# Designing a minibinder for a bacterial acetyltransferase

The target is a bacterial acetyltransferase.

Target sequence: MIGNDVWIGYGATIMPGINIGDGAIIGAQSVVTRDVPSYRIVGGNPAQEIRKRFEDSMIEDLLNIRWWDWDIQKITRHLHAICGADIEVLRRAFDSE

Starting binder sequence: MKRRFIVEGDPEIAEKIAKGELTLLELAKRTADFLKKNGITDPTITEKDGVVEIKSKKGRILIILTPNGSLLYLVEFD

The two are predicted to dock like this:
């Protein structure tokens, strides 16, 4: 199962039956053989944890903003901010729209 | 509940699109053909403001080339 706001690098392989937590990043060309916790960055073959994606306060902000729950028109309008992880733009879009 | 995640595309294809050797619409047609071959029936393609959408009964894919040259697919599953 692949969570929300997961980023999968080009050429990554994820073994069957593995769960990828919300906000995880899978490095390019990685081979993921174990579940990946939320908001962790993994890479390599076999993939190993590299670091946390964000500080806890920013993770909390993303979990409140929840861009992945927005309607598709709002997602499309803000697609560049989503793809660039521009939290300030996403926060403004959450607050005003 | 819908799930939405991001997949990075082939850097070589991203370069071709940035050079004008391939369009996002052409890429979307190839992607839709691949989906048909793998059992996803009747995908529809729309393009607006530099974003291409492939939609089907099982979900949708938004395709963009970012300003820094990355090819990205936002994938939505129902």
């Amino acid at each position: 199962m692949i969570g929300n706001d997961v980023w999968i690098g080009y050429g990554a392989t994820i073994m069957p039956g593995i769960n990828i937590g919300d906000g995880a990043i899978i490095g390019a060309q990685s081979v993921v053989t174990r579940d990946v916790p939320s908001y962790r960055i993994v890479g390599g073959n076999p993939a190993q944890e590299i670091r946390k994606r964000f500080e806890d306060s920013m993770i909390e902000d993303l979990l409140n903003i929840r861009w992945w729950d927005w309607d598709i028109q709002k997602i499309t309008r803000h697609l560049h901010a989503i793809c660039g992880a521009d939290i300030e733009v996403l926060r403004r879009a959450f607050d005003s729209e | 509940m819908k799930r939405r995640f991001i997949v990075e595309g082939d850097p070589e294809i991203a370069e071709k699109i940035a050079k004008g050797e391939l369009t996002l619409l052409e890429l979307a047609k190839r992607t839709a053909d691949f989906l048909k071959k793998n059992g996803i029936t009747d995908p529809t393609i729309t393009e607006k403001d530099g974003v291409v959408e492939i939609k089907s009964k099982k979900g949708r894919i938004l395709i963009i080339l970012t300003p820094n040259g990355s090819l990205l697919y936002l994938v939505e599953f129902d």

Nothing here is measured experimentally; all structures and effects on binding are computational predictions.

## The binder's sheet and the target's helices

What happens when the binder takes the replacement T66->M in its fourth strand?

Prediction: Predicted binding is stronger, and this mutant becomes the working design. Threonine only grazes target H80 and C83, whereas methionine rests against both. Its longer, flexible, nonpolar side chain probably fills a gap, outweighing the contacts lost between binder I6 and target W67 and between binder L72 and target W7.

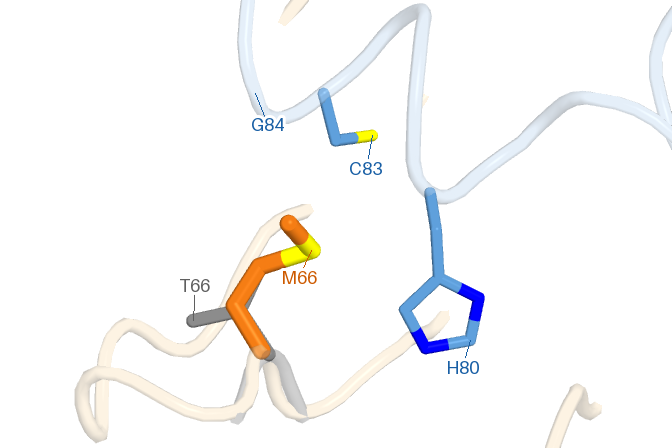
T66->M is shown with the old side chain in gray, the new one in orange, and target H80, C83 and G84 in blue. Only one of the repeated predictions is pictured each time, with dashes for its possible hydrogen bonds; a bond that most other predictions lack is treated as absent in the text.

How does a mutant combining R4->L, G9->Y, R60->Y and L62->I fare?

Prediction: It is far less likely to bind, by the model, and is set aside. It has no reliable placement on the target, so only the old contacts offer clues. In the binder's first strand, R4 lies against target W67, W68 and I75 and hydrogen-bonds to the backbone of target W68 and W70. A leucine side chain cannot make those bonds. That is a plausible cause, though the other replacements border target Y10, I72 and L79 and may contribute.

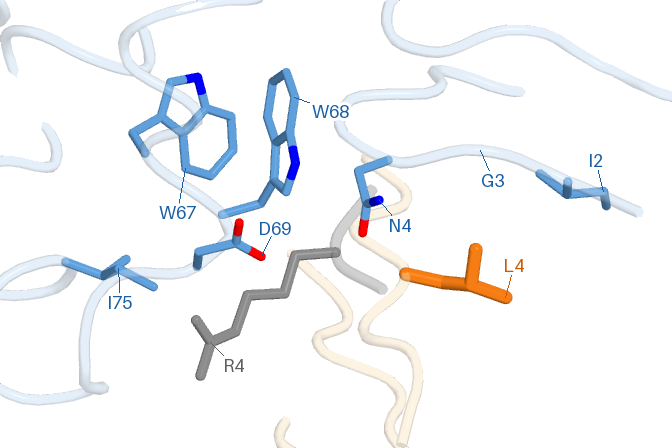
R4->L appears among target residues including N4, W67, W68 and I75.

What follows from E12->K, K58->R, I64->V and F77->K together?

Prediction: These replacements are predicted to improve binding, and all enter the working design. Only binder position 64, in the fourth strand, touches the target consistently. Isoleucine there meets target L79, H80 and C83, while the smaller valine keeps just L79. The contacts do not explain the gain, and no single replacement can take the credit.

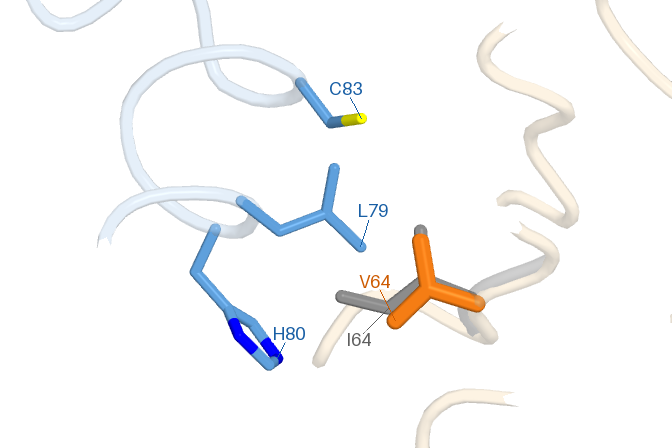
I64->V is drawn beside target L79, H80 and C83.

How do M1->S, V51->I, L72->K and E76->Q affect the working design?

Prediction: The model finds this mutant more likely to bind, so it is carried forward whole. Binder position 51, in the third strand, still meets target L79, and position 72, in the fifth, still meets target C83. Binder position 1 makes no lasting contact, position 76 still skims target I72, and binder E8 loses a hydrogen bond to the backbone of target Y10. The larger isoleucine may fit its nonpolar neighbor better, but the contacts leave the cause open.

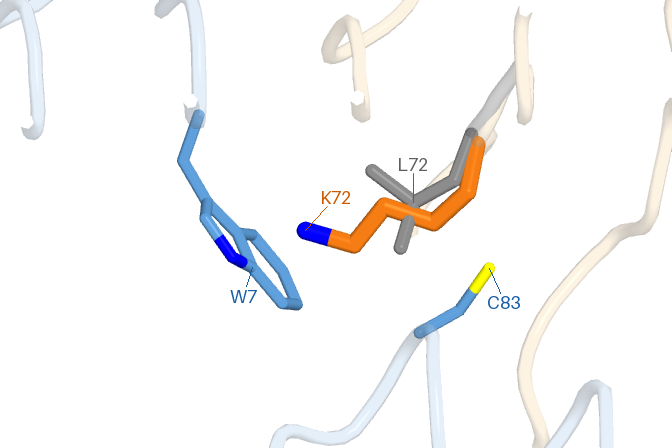
Target W7 and C83 accompany L72->K in this view.

## The paired strands and neighboring side chains

What is the effect of F5->E, I6->M, R60->I and L74->M?

Prediction: Predicted binding is much weaker, and the working design stands. Binder F5 covers a nonpolar patch formed by target I2, V6 and I8; glutamate reaches only I2 and brings a charge that probably suits the patch poorly. In the fifth strand, M74 keeps target W67 but loses L79. Binder positions 6 and 60 retain their partners, making 5 and 74 the likelier culprits, although contacts also shift elsewhere.

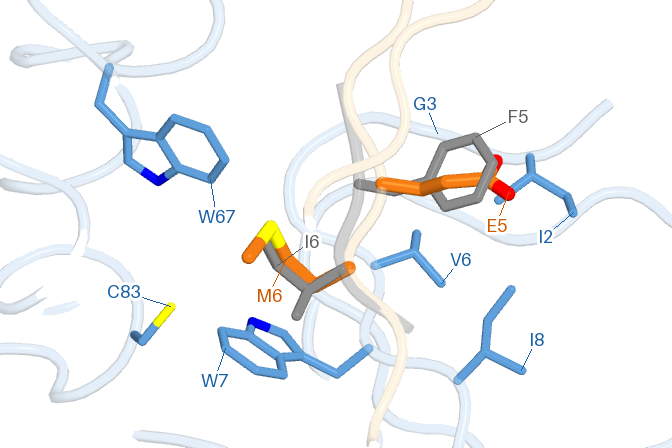
I6->M and F5->E are shown near target I2, V6, W7, I8 and W67.

Suppose the binder receives F5->L, E8->W, D10->V and V64->I. What results?

Prediction: The combination is predicted to impair binding severely and is dropped. The model settles on no trustworthy complex. In the working design, E8 pairs its backbone with target I8 and lies against target G9 and Y10, while binder loop residue D10 hydrogen-bonds to Y10. Valine cannot supply that side-chain bond, tryptophan may crowd the strand's end, and leucine offers less surface than F5. Position 64 merely regains its earlier residue.

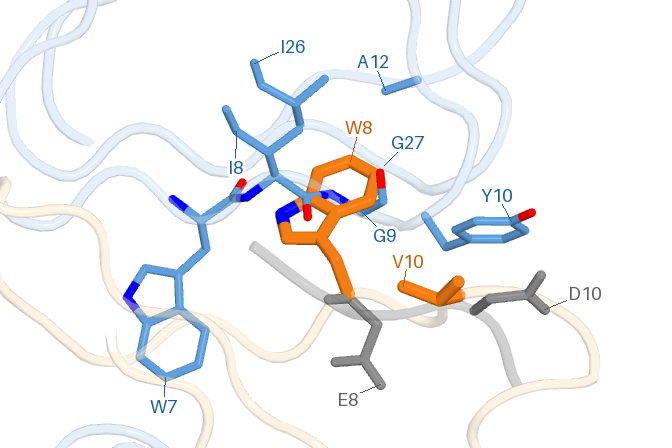
E8->W and D10->V appear near target I8, G9 and Y10, with the mutant overlaid on the earlier design's pose.

Where do R3->H, I6->V, I51->Q and M66->D leave the binder?

Prediction: By the model it is much less likely to bind, and none is kept. Binder H3 lacks arginine's hydrogen bond to the backbone of target I2, and binder V6 keeps the strand pairing but loses target W67. Q51 touches target T76 instead of L79, while D66 leaves target H80 and scarcely reaches C83. Thinner nonpolar coverage of the target's helices probably accounts for part of the loss.

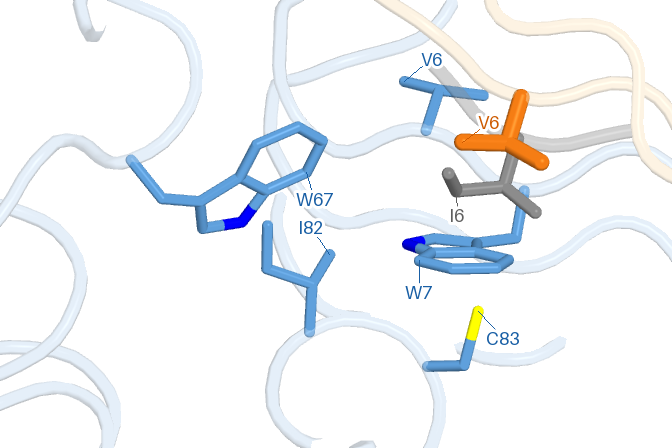
I6->V is pictured with target V6, W7, W67, I82 and C83.

What comes of combining K2->F, F5->V, R60->G and L74->F?

Prediction: Far weaker binding is predicted, so the mutant is discarded. Its position on the target is uncertain. Valine may be too small for the patch that binder F5 covers, and phenylalanine may fit poorly where binder L74 meets target W67 and L79. Glycine also removes the side chain touching target I72 and could loosen the fourth strand.

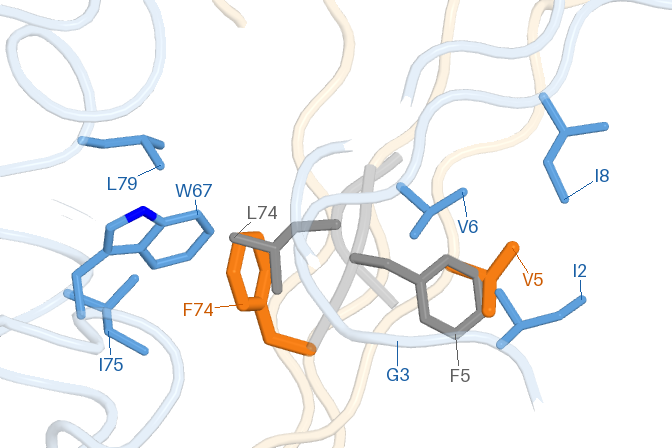
F5->V and L74->F are drawn with target residues including I2, V6, I8, W67 and L79.

## The inner strands and the pairing edge

What does K72->R do alone, in the binder's fifth strand?

Prediction: Predicted binding is about the same, and K72 stays. Arginine retains target C83, adds a hydrogen bond to its backbone and reaches target W7; binder V64 also picks up target H80 and C83. Both long, positively charged side chains seem acceptable here, and extra contacts need not bring an advantage.

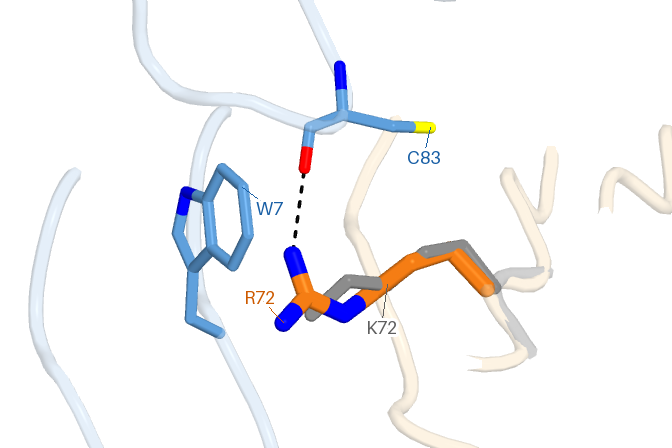
K72->R is shown next to target W7 and C83.

How does the binder respond to R60->V, V64->P, N68->D and Y73->K?

Prediction: The model rates it far less likely to bind, and the working design is retained. No dependable bound arrangement emerges. Proline lacks the backbone hydrogen used in sheet pairing, so it may distort the fourth strand where V64 meets target L79. Binder N68 and Y73 have no regular target partners, but replacing them could affect the fold.

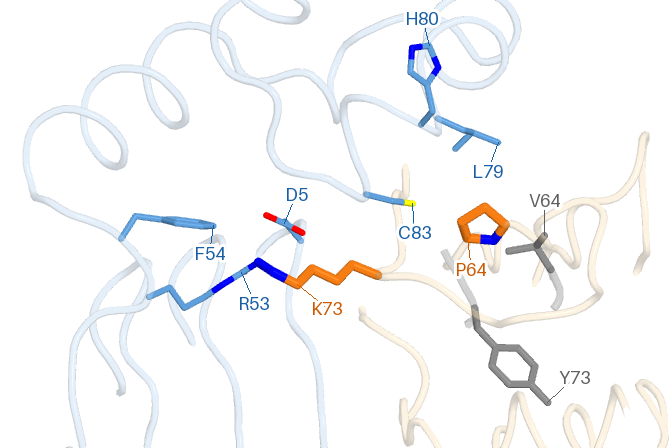
V64->P and Y73->K appear with target D5, R53, F54, L79, H80 and C83.

What about R60->I by itself, in the fourth strand?

Prediction: Modelled binding is essentially unchanged, so R60 remains. Either side chain leans on target I72, suggesting that a hydrocarbon surface suffices and the charge is dispensable. This replacement also belongs to the earlier mutant containing F5->E, whose large loss therefore probably arises from its other replacements or from the combination.

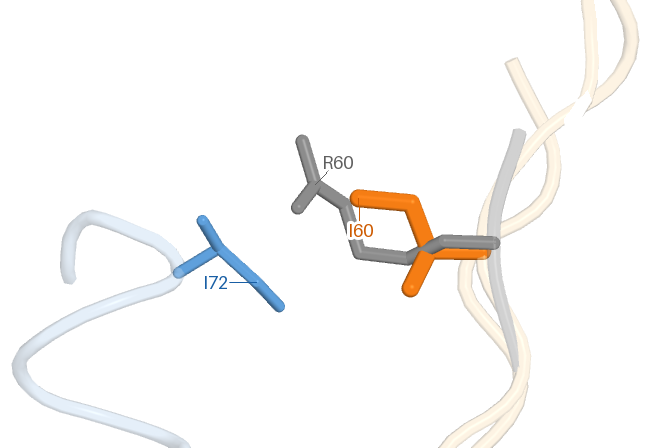
R60->I is pictured beside target I72.

What happens with R4->S, I6->F, V7->F and K72->I?

Prediction: Predicted binding is weaker, and the mutant is not adopted. Binder S4 preserves the backbone bonds to target N4 and D5 but loses arginine's reach to target W68, W70 and I75. Binder F6 gains target I82 and C83, F7 keeps target I8, and position 72 trades target C83 for W7. Meanwhile, binder F5 loses target I8 and binder L74 loses target L79. The added bulk apparently cannot compensate and may displace its neighbors.

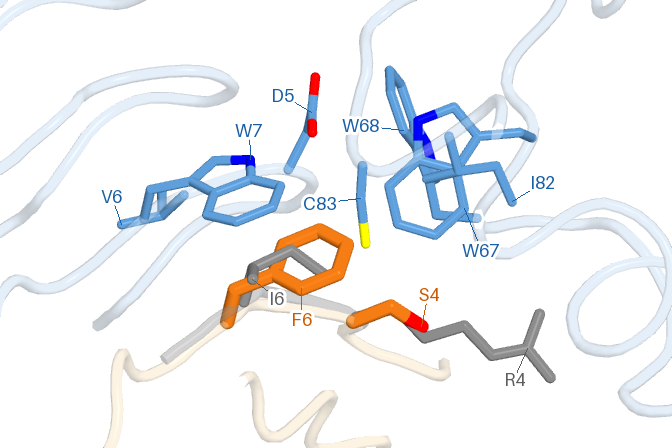
R4->S and I6->F are shown among target D5, W7, W67, W68, I82 and C83.

How does D10->N, in the loop after the first strand, compare with the working design?

Prediction: It is about equally likely to bind, by the model, and D10 is kept. Asparagine, like aspartate, sits against target Y10 and hydrogen-bonds to it. A small polar group appears sufficient, with or without a negative charge.

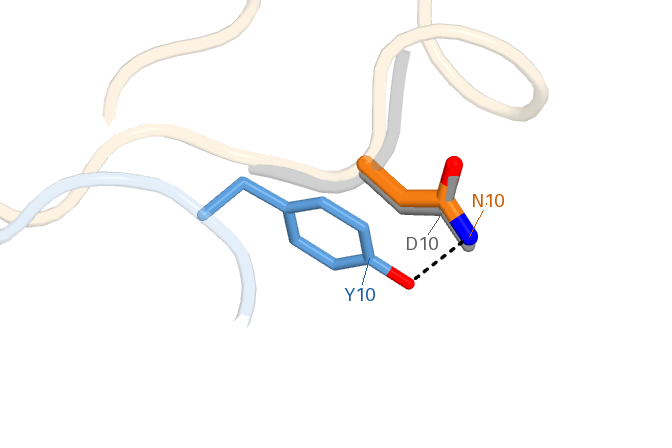
D10->N is drawn with target Y10.

What is the result of I6->L in the first strand?

Prediction: Predicted binding holds steady, and isoleucine stays. Leucine preserves the backbone pairing with target V6 and I8 and the contact with target W7, while exchanging target W67 for I82. This nonpolar pocket seems to accept either branching pattern.

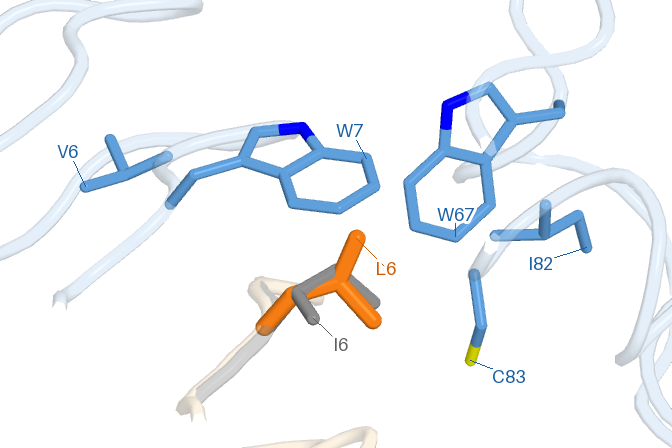
I6->L appears amid target V6, W7, W67, I82 and C83.

## Around target L79 and W7

What does V64->Y bring to the fourth strand?

Prediction: Little change in binding is predicted, so the working design keeps valine. Tyrosine extends beyond target L79 to H80 and C83 and hydrogen-bonds to H80, but binder M66 loses its own contact with that histidine. The two side chains may compete for the same surface.

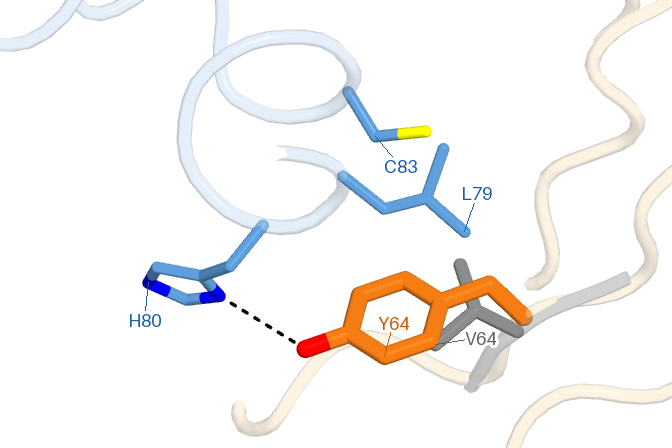
V64->Y is shown alongside target L79, H80 and C83.

How does a mutant with K2->I, L27->V, P43->L and L62->N perform?

Prediction: Its computed binding is comparable, and it is not carried forward. In the fourth strand, N62 still touches target L79 despite being polar, which suggests some tolerance there. Binder position 2 only brushes target N4 either way, and positions 27 and 43 make no persistent target contact.

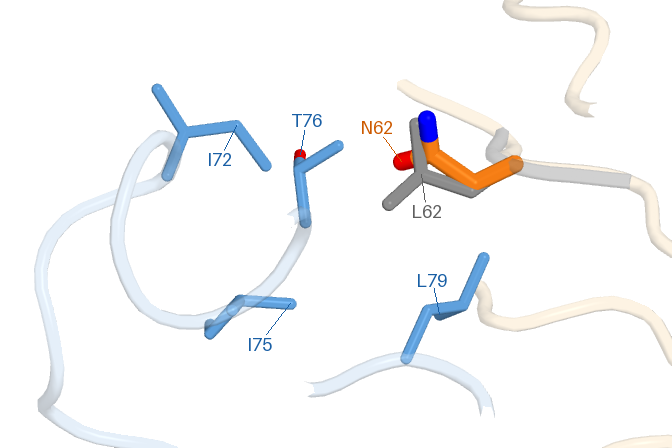
L62->N is pictured with target I72, I75, T76 and L79.

What do R3->D, V7->L, M66->W and L74->W do together?

Prediction: They are predicted to impair binding greatly and are left out. The model cannot place this mutant with confidence. Tryptophan may be too bulky where binder L74 meets target W67 and L79, or where M66 meets target H80 and C83. Aspartate probably forfeits R3's hydrogen bond to the backbone of target I2, and leucine could alter the fit against target I8.

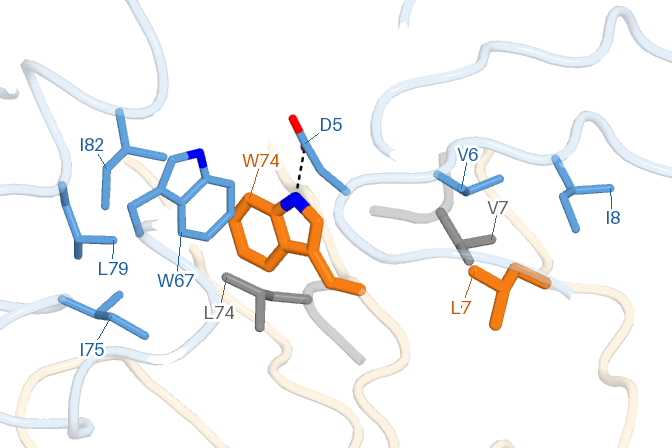
L74->W and V7->L appear with target residues including V6, I8, W67, I75 and L79.

What happens when the first strand carries only I6->K?

Prediction: This mutant is less likely to bind, by the model, so I6 remains. Lysine keeps the strand pairing and target W7, forms a salt bridge with target D5, touches target I82 and C83, and hydrogen-bonds to the I82 backbone. However, it loses target W67 and approaches the positive charge of target R53. Repulsion and the cost of burying a charge probably outweigh the new bonds.

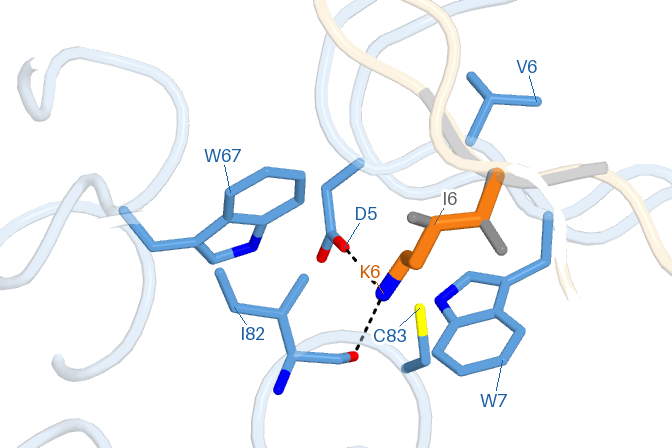
I6->K is drawn among target D5, V6, W7, W67, I82 and C83.

How do E8->F, L62->V, P67->S and K72->R fare as a group?

Prediction: Predicted binding is far weaker, and the working design is unaltered. No convincing complex is found. Because K72->R is neutral alone, suspicion falls on the others. Phenylalanine may crowd target G9 and Y10, valine may fit target L79 less well, and serine may relax the binder loop that holds P67 against target H80.

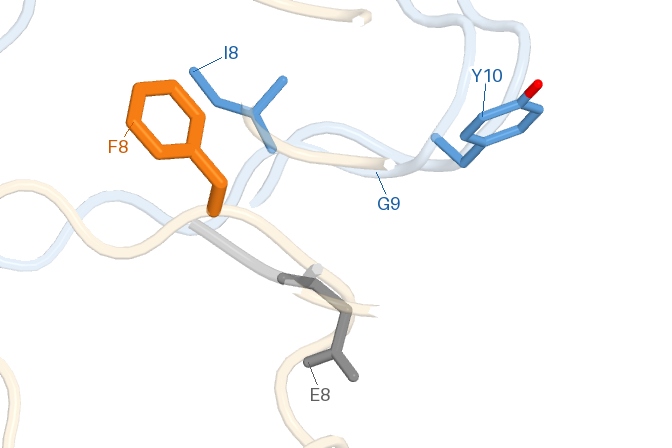
E8->F is shown beside target I8, G9 and Y10.

## The whole interface

The best design overall carries M1->S, E12->K, V51->I, K58->R, I64->V, T66->M, L72->K, E76->Q and F77->K. Its predicted binding is much stronger than the starting binder's, and its interface is modelled with confidence.

Final binder sequence: SKRRFIVEGDPKIAEKIAKGELTLLELAKRTADFLKKNGITDPTITEKDGIVEIKSKRGRILIVLMPNGSLKYLVQKD

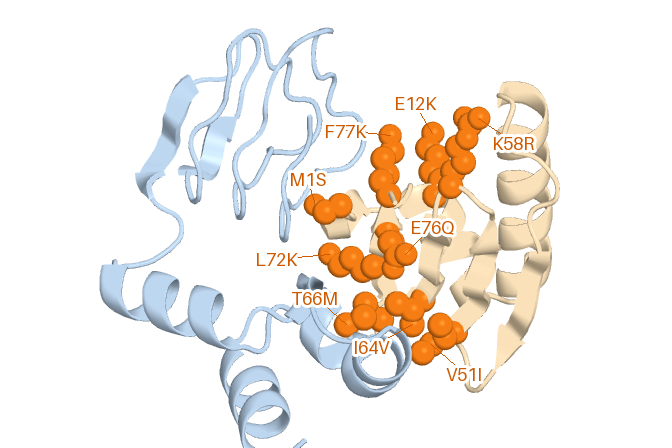
The final complex shows the target in pale blue and the binder in pale orange, with orange spheres marking side chains that differ from the start.

The predictions favor a binder whose first strand pairs, through positions 4, 6 and 8, with the backbone of target D5, V6 and I8. Along that strand they favor R4 reaching the backbone of target W68 and W70, F5 covering target I2, V6 and I8, and isoleucine or leucine at position 6 against target W7. The case for R4 and F5 rests on contacts and combined replacements. At binder position 10, aspartate or asparagine serves to bond with target Y10.

Facing the target's helices, the predictions favor medium-sized nonpolar residues at binder positions 51 and 74, and methionine at 66, the only replacement that helps when tested alone. Binder positions 60, 62, 64 and 72 allow more variety.

The clearest thing to avoid is a positive charge at binder position 6. Combined mutants also caution, less directly, against acidic residues at 3, 5 or 66, shortening R4 or F5, large aromatic rings at 8 or 74, and proline within the fourth strand.